User: The target is a 4Fe-4S ferredoxin-type domain-containing protein from Methylothermaceae, with this sequence: MTATGGKFARVAKIDEARCIGCARCLEACPVDAIVGAPNWMHTVIAAECIGCGLCLPPCPVACIEMLPAPESLRPQTAEERRARSEQAKARYRARRRRLEEEAARHRARLEAKKAALKRRRAV

The starting minibinder is: SEKYRKIFKEYIREFMEILNLGDKKKRKREMKKLLKKYAKKFADNAEMLRIMFAQHRRNEDKILN

Co-folded model of the target and the binder:
Amino acid sequence: MTATGGKFARVAKIDEARCIGCARCLEACPVDAIVGAPNWMHTVIAAECIGCGLCLPPCPVACIEMLPAPESLRPQTAEERRARSEQAKARYRARRRRLEEEAARHRARLEAKKAALKRRRAV
Amino acid sequence: SEKYRKIFKEYIREFMEILNLGDKKKRKREMKKLLKKYAKKFADNAEMLRIMFAQHRRNEDKILN
Repeated sequence: MTATGGKFARVAKIDEARCIGCARCLEACPVDAIVGAPNWMHTVIAAECIGCGLCLPPCPVACIEMLPAPESLRPQTAEERRARSEQAKARYRARRRRLEEEAARHRARLEAKKAALKRRRAV
Repeated sequence: SEKYRKIFKEYIREFMEILNLGDKKKRKREMKKLLKKYAKKFADNAEMLRIMFAQHRRNEDKILN
């Protein structure tokens, strides 16, 4: 428990050899710091990770660990920390927009399917 | 990062298309072209280059067999 070990003190690292490609970590990352695809290897982009650890519990093979962030990725000033935090917030907002758009497309597809079924039954 | 996410999705899609080719010689030839193409697109990002080559190594048996 450390007050100075907050955001950016740690990074997640995926053991790529053990990764089975389930994509649960990709879905869990709130700042889109993970690259991959279903059935493909997943990787945490260390420079984009905020150290939250949310990707660990969903991993079915427990192949993700939290490591101390490399010195080069640790903010050295309050200004650097704020900039890193603002960049992470931007990715969080972009992720939310993407998820909202995907949900809207899914709802529209379901409504179109319902409308098509009603037309077929009314004939 | 949004830029590289888009490029990475394109890379995965093209990789999958190549893996679905039935001819082993053609898969090997097209995979070499794919690597050259995306090595250029990721040239300024060493981590993305590493990831691309790691994906290739992970799927090497599907390419060669």

How does it sit?

Reply: Structures and binding outcomes here all come from prediction, not measurement. The binder's first and third helices lie against target loops. Its Phe8 touches the target's Val35 and Gly36, while its Ile12, Phe15 and Met16 gather around the target's Trp40. From the third helix, Ile51 meets the target's Val35 and Thr43, and Arg50 forms a salt bridge with the target's Glu16.

User: What if the binder has glutamate in place of Met16, histidine in place of both Gln55 and Arg58, and glutamine in place of Asn59?

Reply: Gln55 and Arg58 touch the target's Met41 and hydrogen-bond to its backbone at different points. Met16 and Gln55 contact its Trp40, which Asn59 only grazes. This mutant ranks higher and becomes the best design so far. The pose shifts and Arg50 loses its salt bridge, but the binder's Glu16 hydrogen-bonds to Trp40, His55 hydrogen-bonds to the target's Thr43, and Gln59 and Tyr11 settle against Trp40. Enclosing that ring more fully may help, though no swap can be credited alone.

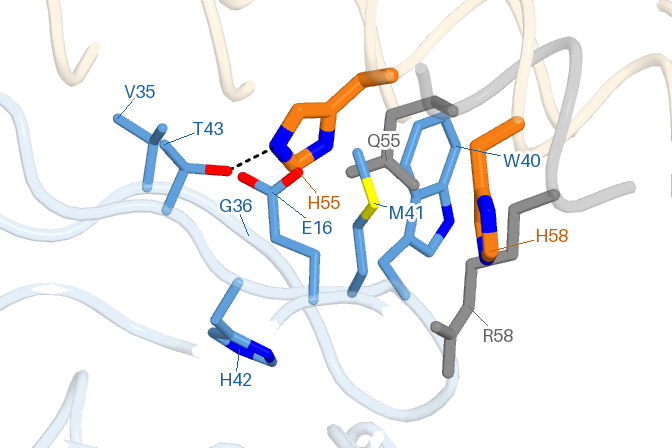
Histidines replacing Gln55 and Arg58 near the target's Trp40, Met41 and Thr43, with old side chains gray, new ones orange and target residues blue. Throughout, dashed lines are the polar contacts of just the one model drawn; a bond that most other predictions lack is treated as absent in the text.

User: How about tyrosine in place of Ser1, isoleucine in place of the binder's Glu16 and threonine in place of Ile51?

Reply: Ser1's backbone hydrogen-bonds to the target's Glu48, Glu16 bonds to its Trp40, and Ile51 now rests on its Thr43 and Ile45. The result is a large predicted loss, with no reliable placement. Isoleucine cannot keep the side-chain hydrogen bond and threonine offers less nonpolar surface, so either may contribute.

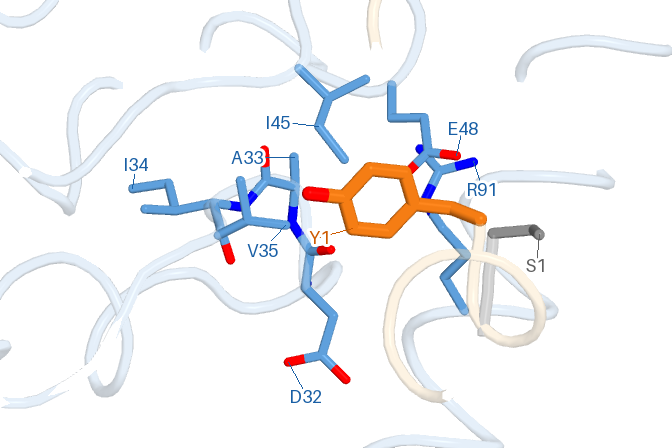
Tyrosine replacing Ser1, overlaid on the earlier pose near the target's Asp32, Glu48 and Arg91.

User: And lysine in place of Ser1, methionine in place of Phe8, leucine in place of Gln59 and serine in place of Lys62?

Reply: Besides Ser1's bond, these positions contact the target's Val35, Trp40 and Asn39 backbone, respectively. The calculation strongly disfavors the mutant. Its pose is uncertain, though losing Phe8's ring or Lys62's reach could matter.

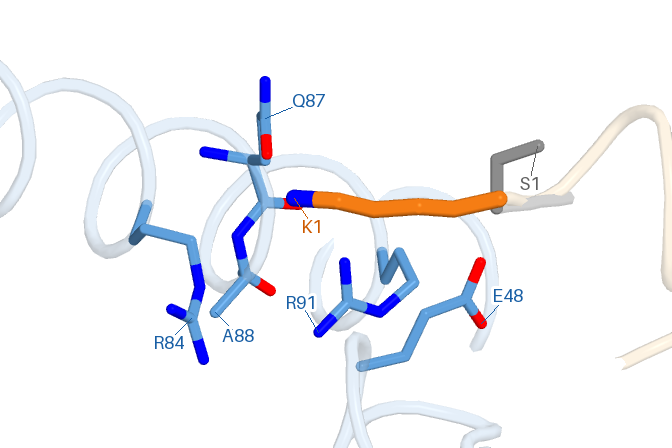
Lysine replacing Ser1, overlaid on the earlier pose near the target's Glu48 and Arg91.

User: What does tyrosine in place of Glu47 do?

Reply: Glu47, on the third helix, touches the target's Ile45 and Ala46 and hydrogen-bonds to the backbone of its Ala46 and Ala47. The swap is predicted to be severely damaging, leaving no dependable pose. A carboxylate suits exposed backbone NH groups, and a bulky ring probably cannot take over that role.

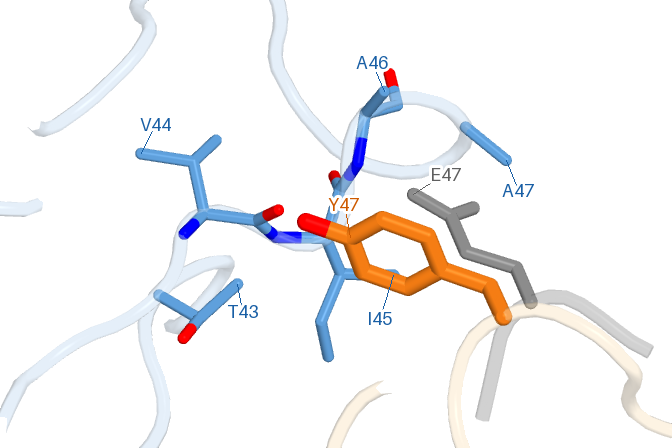
Tyrosine replacing Glu47, overlaid on the earlier pose beside the target's Ile45, Ala46 and Ala47.

User: What about arginine in place of Ala54?

Reply: Ala54, also on the third helix, only brushes the target's Met41. The swap is predicted to be advantageous and is carried forward. Arg54 forms a salt bridge with the target's Glu16, so its length and positive charge likely recruit a partner alanine cannot reach.

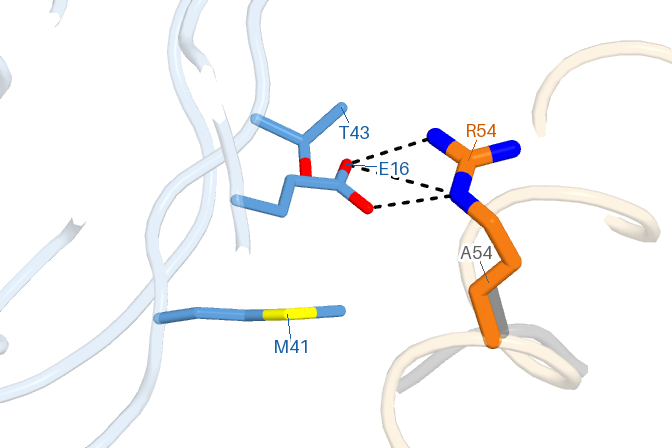
Arginine replacing Ala54, with the target's Glu16, Met41 and Thr43.

User: Suppose it has tryptophan in place of Tyr4, leucine in place of Glu47, valine in place of Ile51 and phenylalanine in place of His55?

Reply: Tyr4 grazes the target's Glu48, Glu47 holds its backbone, Ile51 covers its Thr43 and Ile45, and His55 bonds to Thr43. This is a far poorer predicted binder, and it cannot be placed reliably. Removing the hydrogen-bonding groups at 47 and 55 is a plausible cause.

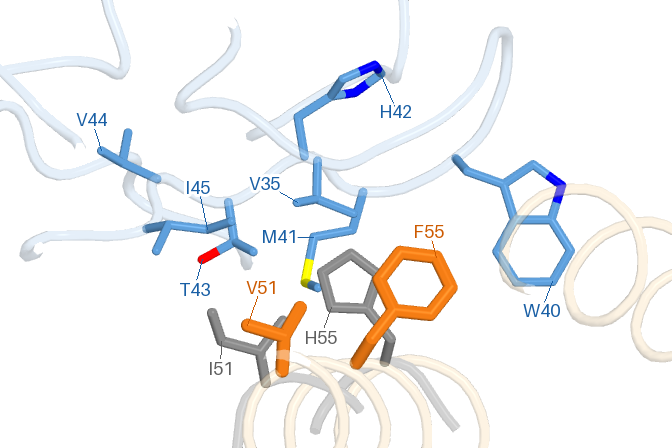
Phenylalanine replacing His55 and valine replacing Ile51, near the target's Trp40, Met41, Thr43 and Ile45.

User: What of glutamate in place of Ser1, glutamine in place of Glu2, valine in place of Phe15 and leucine in place of His55?

Reply: Ser1 and Glu2 meet the target's Glu48 and Ala94, while Phe15 and His55 flank its Trp40. The mutant ranks lower. Val15 and Leu55 still touch Trp40, but Tyr11 leaves it, and the hydrogen bonds from positions 1, 55 and 62 disappear. Those losses may outweigh new contacts such as Gln2's with the target's Asp32.

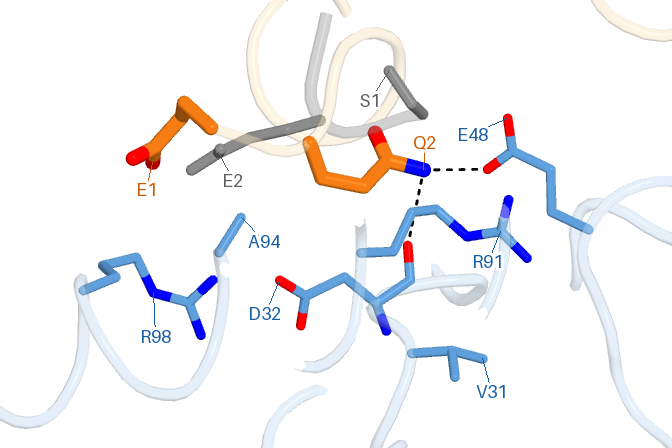
Glutamate replacing Ser1 and glutamine replacing Glu2, near the target's Asp32, Glu48 and Ala94.

User: And alanine in place of Arg5, leucine in place of Phe15 and lysine in place of Ile51?

Reply: Arg5 lies against the target's Asp32 and Arg98, Phe15 against its Trp40, and Ile51 against its Thr43 and Ile45. The mutant ranks about level and is not kept. It adopts a different pose in which none of the three keeps a stable contact, so it says little about their roles in the earlier one.

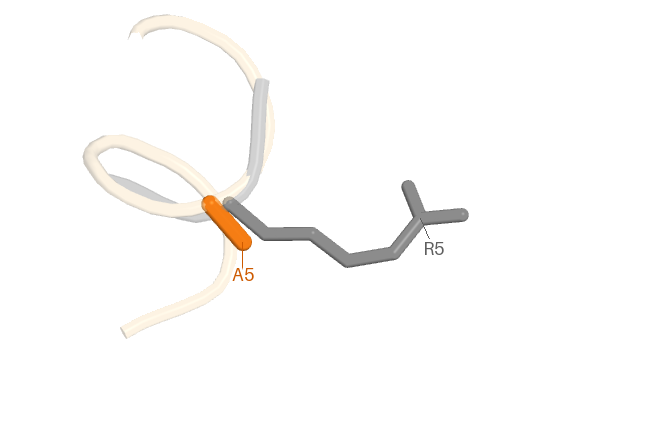
Alanine replacing Arg5, with the old binder overlaid on the new pose and no target residue close enough to draw.

User: How about valine in place of Glu2, tyrosine in place of Phe15 and glutamate in place of Lys62?

Reply: These touch the target's Ala94, Trp40 and Asn39 backbone, respectively. The predicted loss is large. The binder again sits differently, with none of the three in lasting contact. Glutamate cannot donate lysine's hydrogen bond, which may be part of the reason.

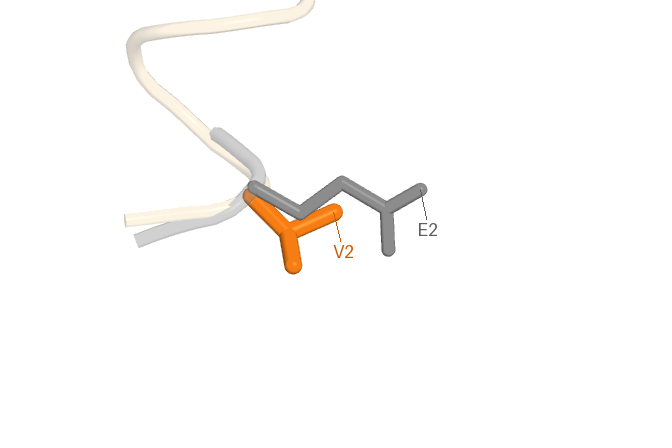
Valine replacing Glu2, with the old binder overlaid on the new pose and no target residue close enough to draw.

User: What about alanine in place of Asp61?

Reply: Asp61, on the third helix, has no regular target partner. The swap is predicted to be tolerated, but is not kept. Alanine finds no partner either, which probably explains the indifference.

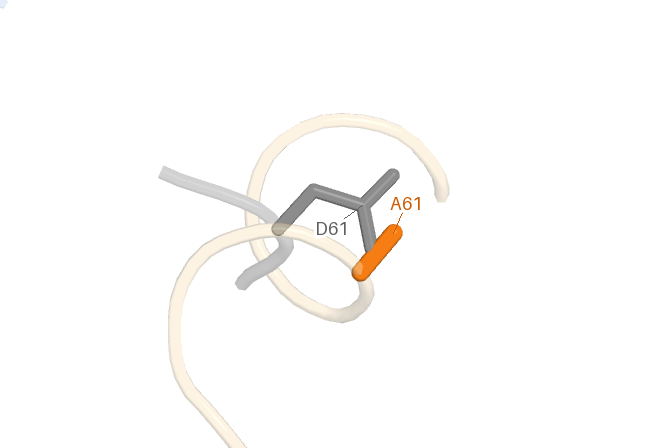
Alanine replacing Asp61, with no target residue close enough to draw.

User: And aspartate in place of Arg50?

Reply: Arg50 has had no stable contact since the first pose shift. The ranking is essentially unchanged, so the best design so far stands. Asp50 also stays clear, suggesting that charge matters little here.

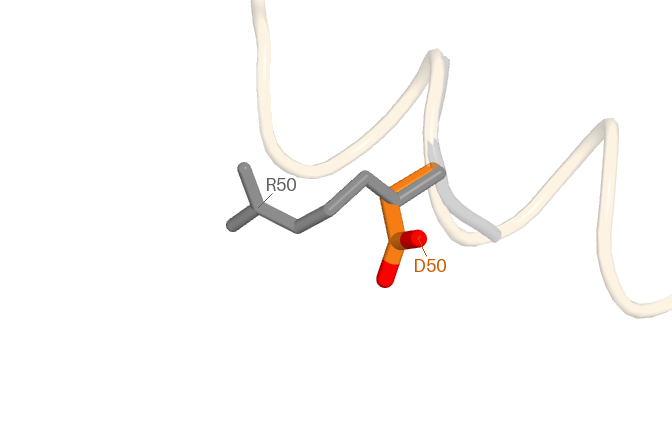
Aspartate replacing Arg50, with no target residue close enough to draw.

User: What if aspartate in place of Arg50 comes with aspartate in place of Lys9 and histidine in place of Ile63?

Reply: None of the old residues touches the target consistently. Together the swaps give a predicted gain, and all are carried forward. Asp9 just brushes the target's Gly36, and the other two stay clear. Elsewhere, Arg5 trades contact with the target's Arg98 for its Leu26, and Gln59 bonds to its Asn39 backbone. The effect may be indirect, since the new residues' contacts hardly explain it.

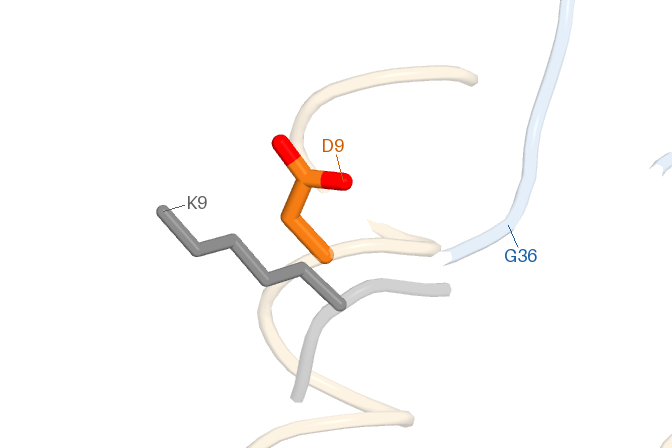
Aspartate replacing Lys9, beside the target's Gly36.

User: What does glutamate in place of Phe15 do?

Reply: Phe15, on the first helix, leans on the target's Trp40. The swap is disfavored by the calculation. Glu15 still touches the ring, but Gln59 loses its backbone bond. A charged group is probably a weaker match for tryptophan's flat face.

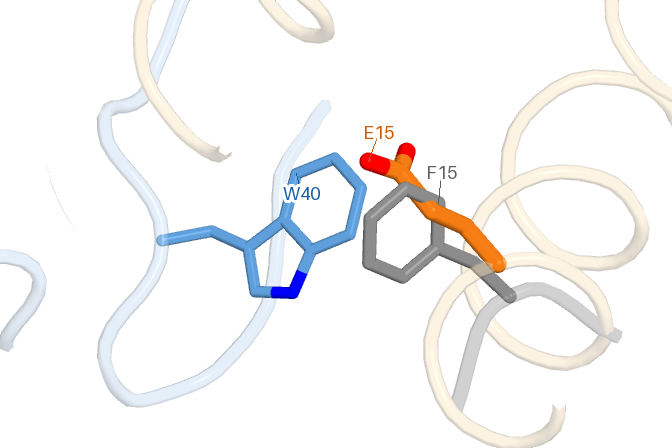
Glutamate replacing Phe15, beside the target's Trp40.

User: And phenylalanine in place of Ile51?

Reply: Ile51 sits on the target's Thr43 and Ile45. This mutant is a poorer predicted binder. Phe51 spreads over the target's Glu16, Met41, His42 and Thr43, and Ser1 gains hydrogen bonds. However, Tyr11, Ile12 and His55 lose contact with the target's Trp40, Gly36 and Met41, respectively, so the larger ring may be prying the interface apart.

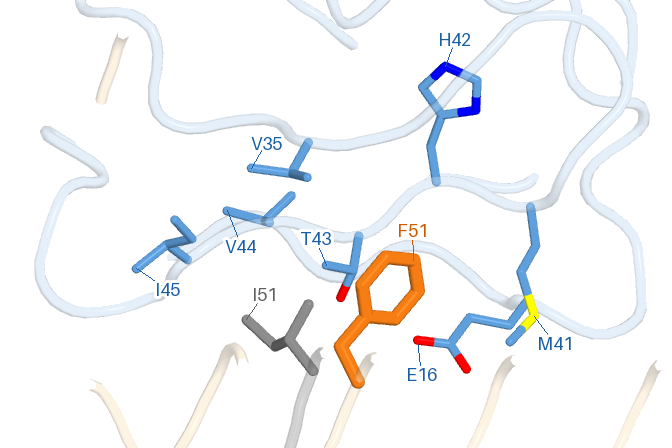
Phenylalanine replacing Ile51, among the target's Glu16, Met41, His42, Thr43 and Ile45.

User: What about tyrosine in place of both Arg5 and Phe8, with valine in place of Ile12?

Reply: Arg5 forms a salt bridge with the target's Asp32, Phe8 covers its Val35, and Ile12 spans its Gly36, Ala37 and Trp40. The mutant ranks far lower. Tyr5 touches Asp32 without a salt bridge, Tyr8 reaches Gly36 while Val12 leaves it, and Gln59's backbone bond goes. Lost charge pairing and an altered fit could both contribute.

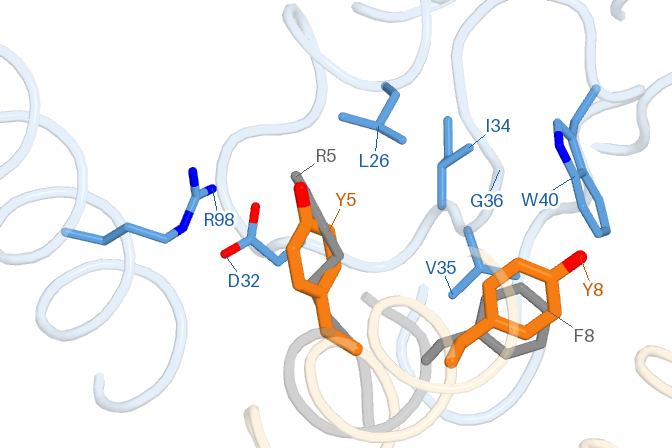
Tyrosines replacing Arg5 and Phe8, near the target's Asp32, Val35, Gly36 and Arg98.

User: And lysine in place of Arg5, methionine in place of Phe8, leucine in place of Ile12 and glutamate in place of Ile51?

Reply: The first three line the target's loop from Asp32 to Trp40, and Ile51 meets its Thr43 and Ile45. The combination is predicted to be very damaging, with no trustworthy pose. Putting a charge against Ile45 while reshaping the neighboring nonpolar patch may be responsible.

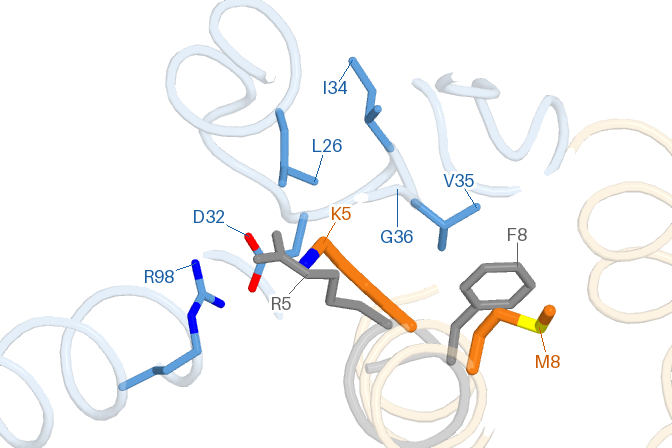
Lysine replacing Arg5 and methionine replacing Phe8, overlaid on the earlier pose near the target's Asp32 and Val35.

User: Which design comes out best?

Reply: The one carrying Asp9, Glu16, Asp50, Arg54, His55, His58, Gln59 and His63. It is a far better predicted binder than the start, with a confidently modelled interface.

Its sequence is: SEKYRKIFDEYIREFEEILNLGDKKKRKREMKKLLKKYAKKFADNAEMLDIMFRHHRHQEDKHLN

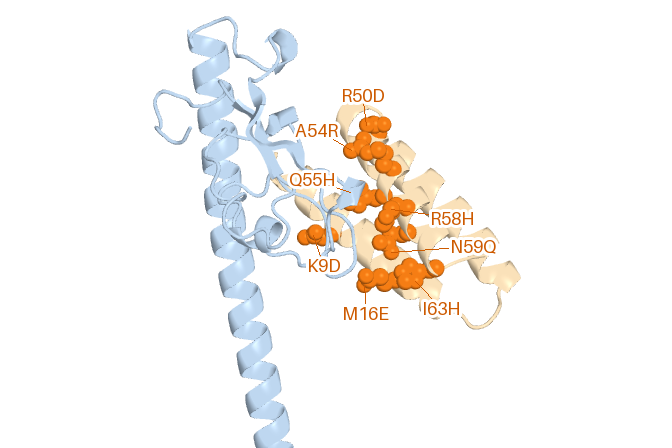
The final complex, with the target pale blue, the binder pale orange and side chains that differ from the start as orange spheres.

User: What does this target want from a binder?

Reply: The predictions favor enclosing the target's Trp40 with nonpolar side chains at binder positions 11, 12 and 15, edged by polar Glu16, His55 and Gln59. They favor phenylalanine at 8 over the target's Val35 and a mid-sized nonpolar residue at 51 over its Thr43 and Ile45. The favored polar anchors are Glu47 on the target's Ala46 and Ala47 backbone, Lys62 on its Asn39 backbone, Arg54 with its Glu16, and Arg5 with its Asp32.

Single swaps support positions 15, 47, 51 and 54 most directly, while the rest lean on contacts and combined swaps. Positions 50 and 61 appear permissive. The predictions argue against glutamate at 15, an aromatic ring at 51, and giving up the carboxylate at 47.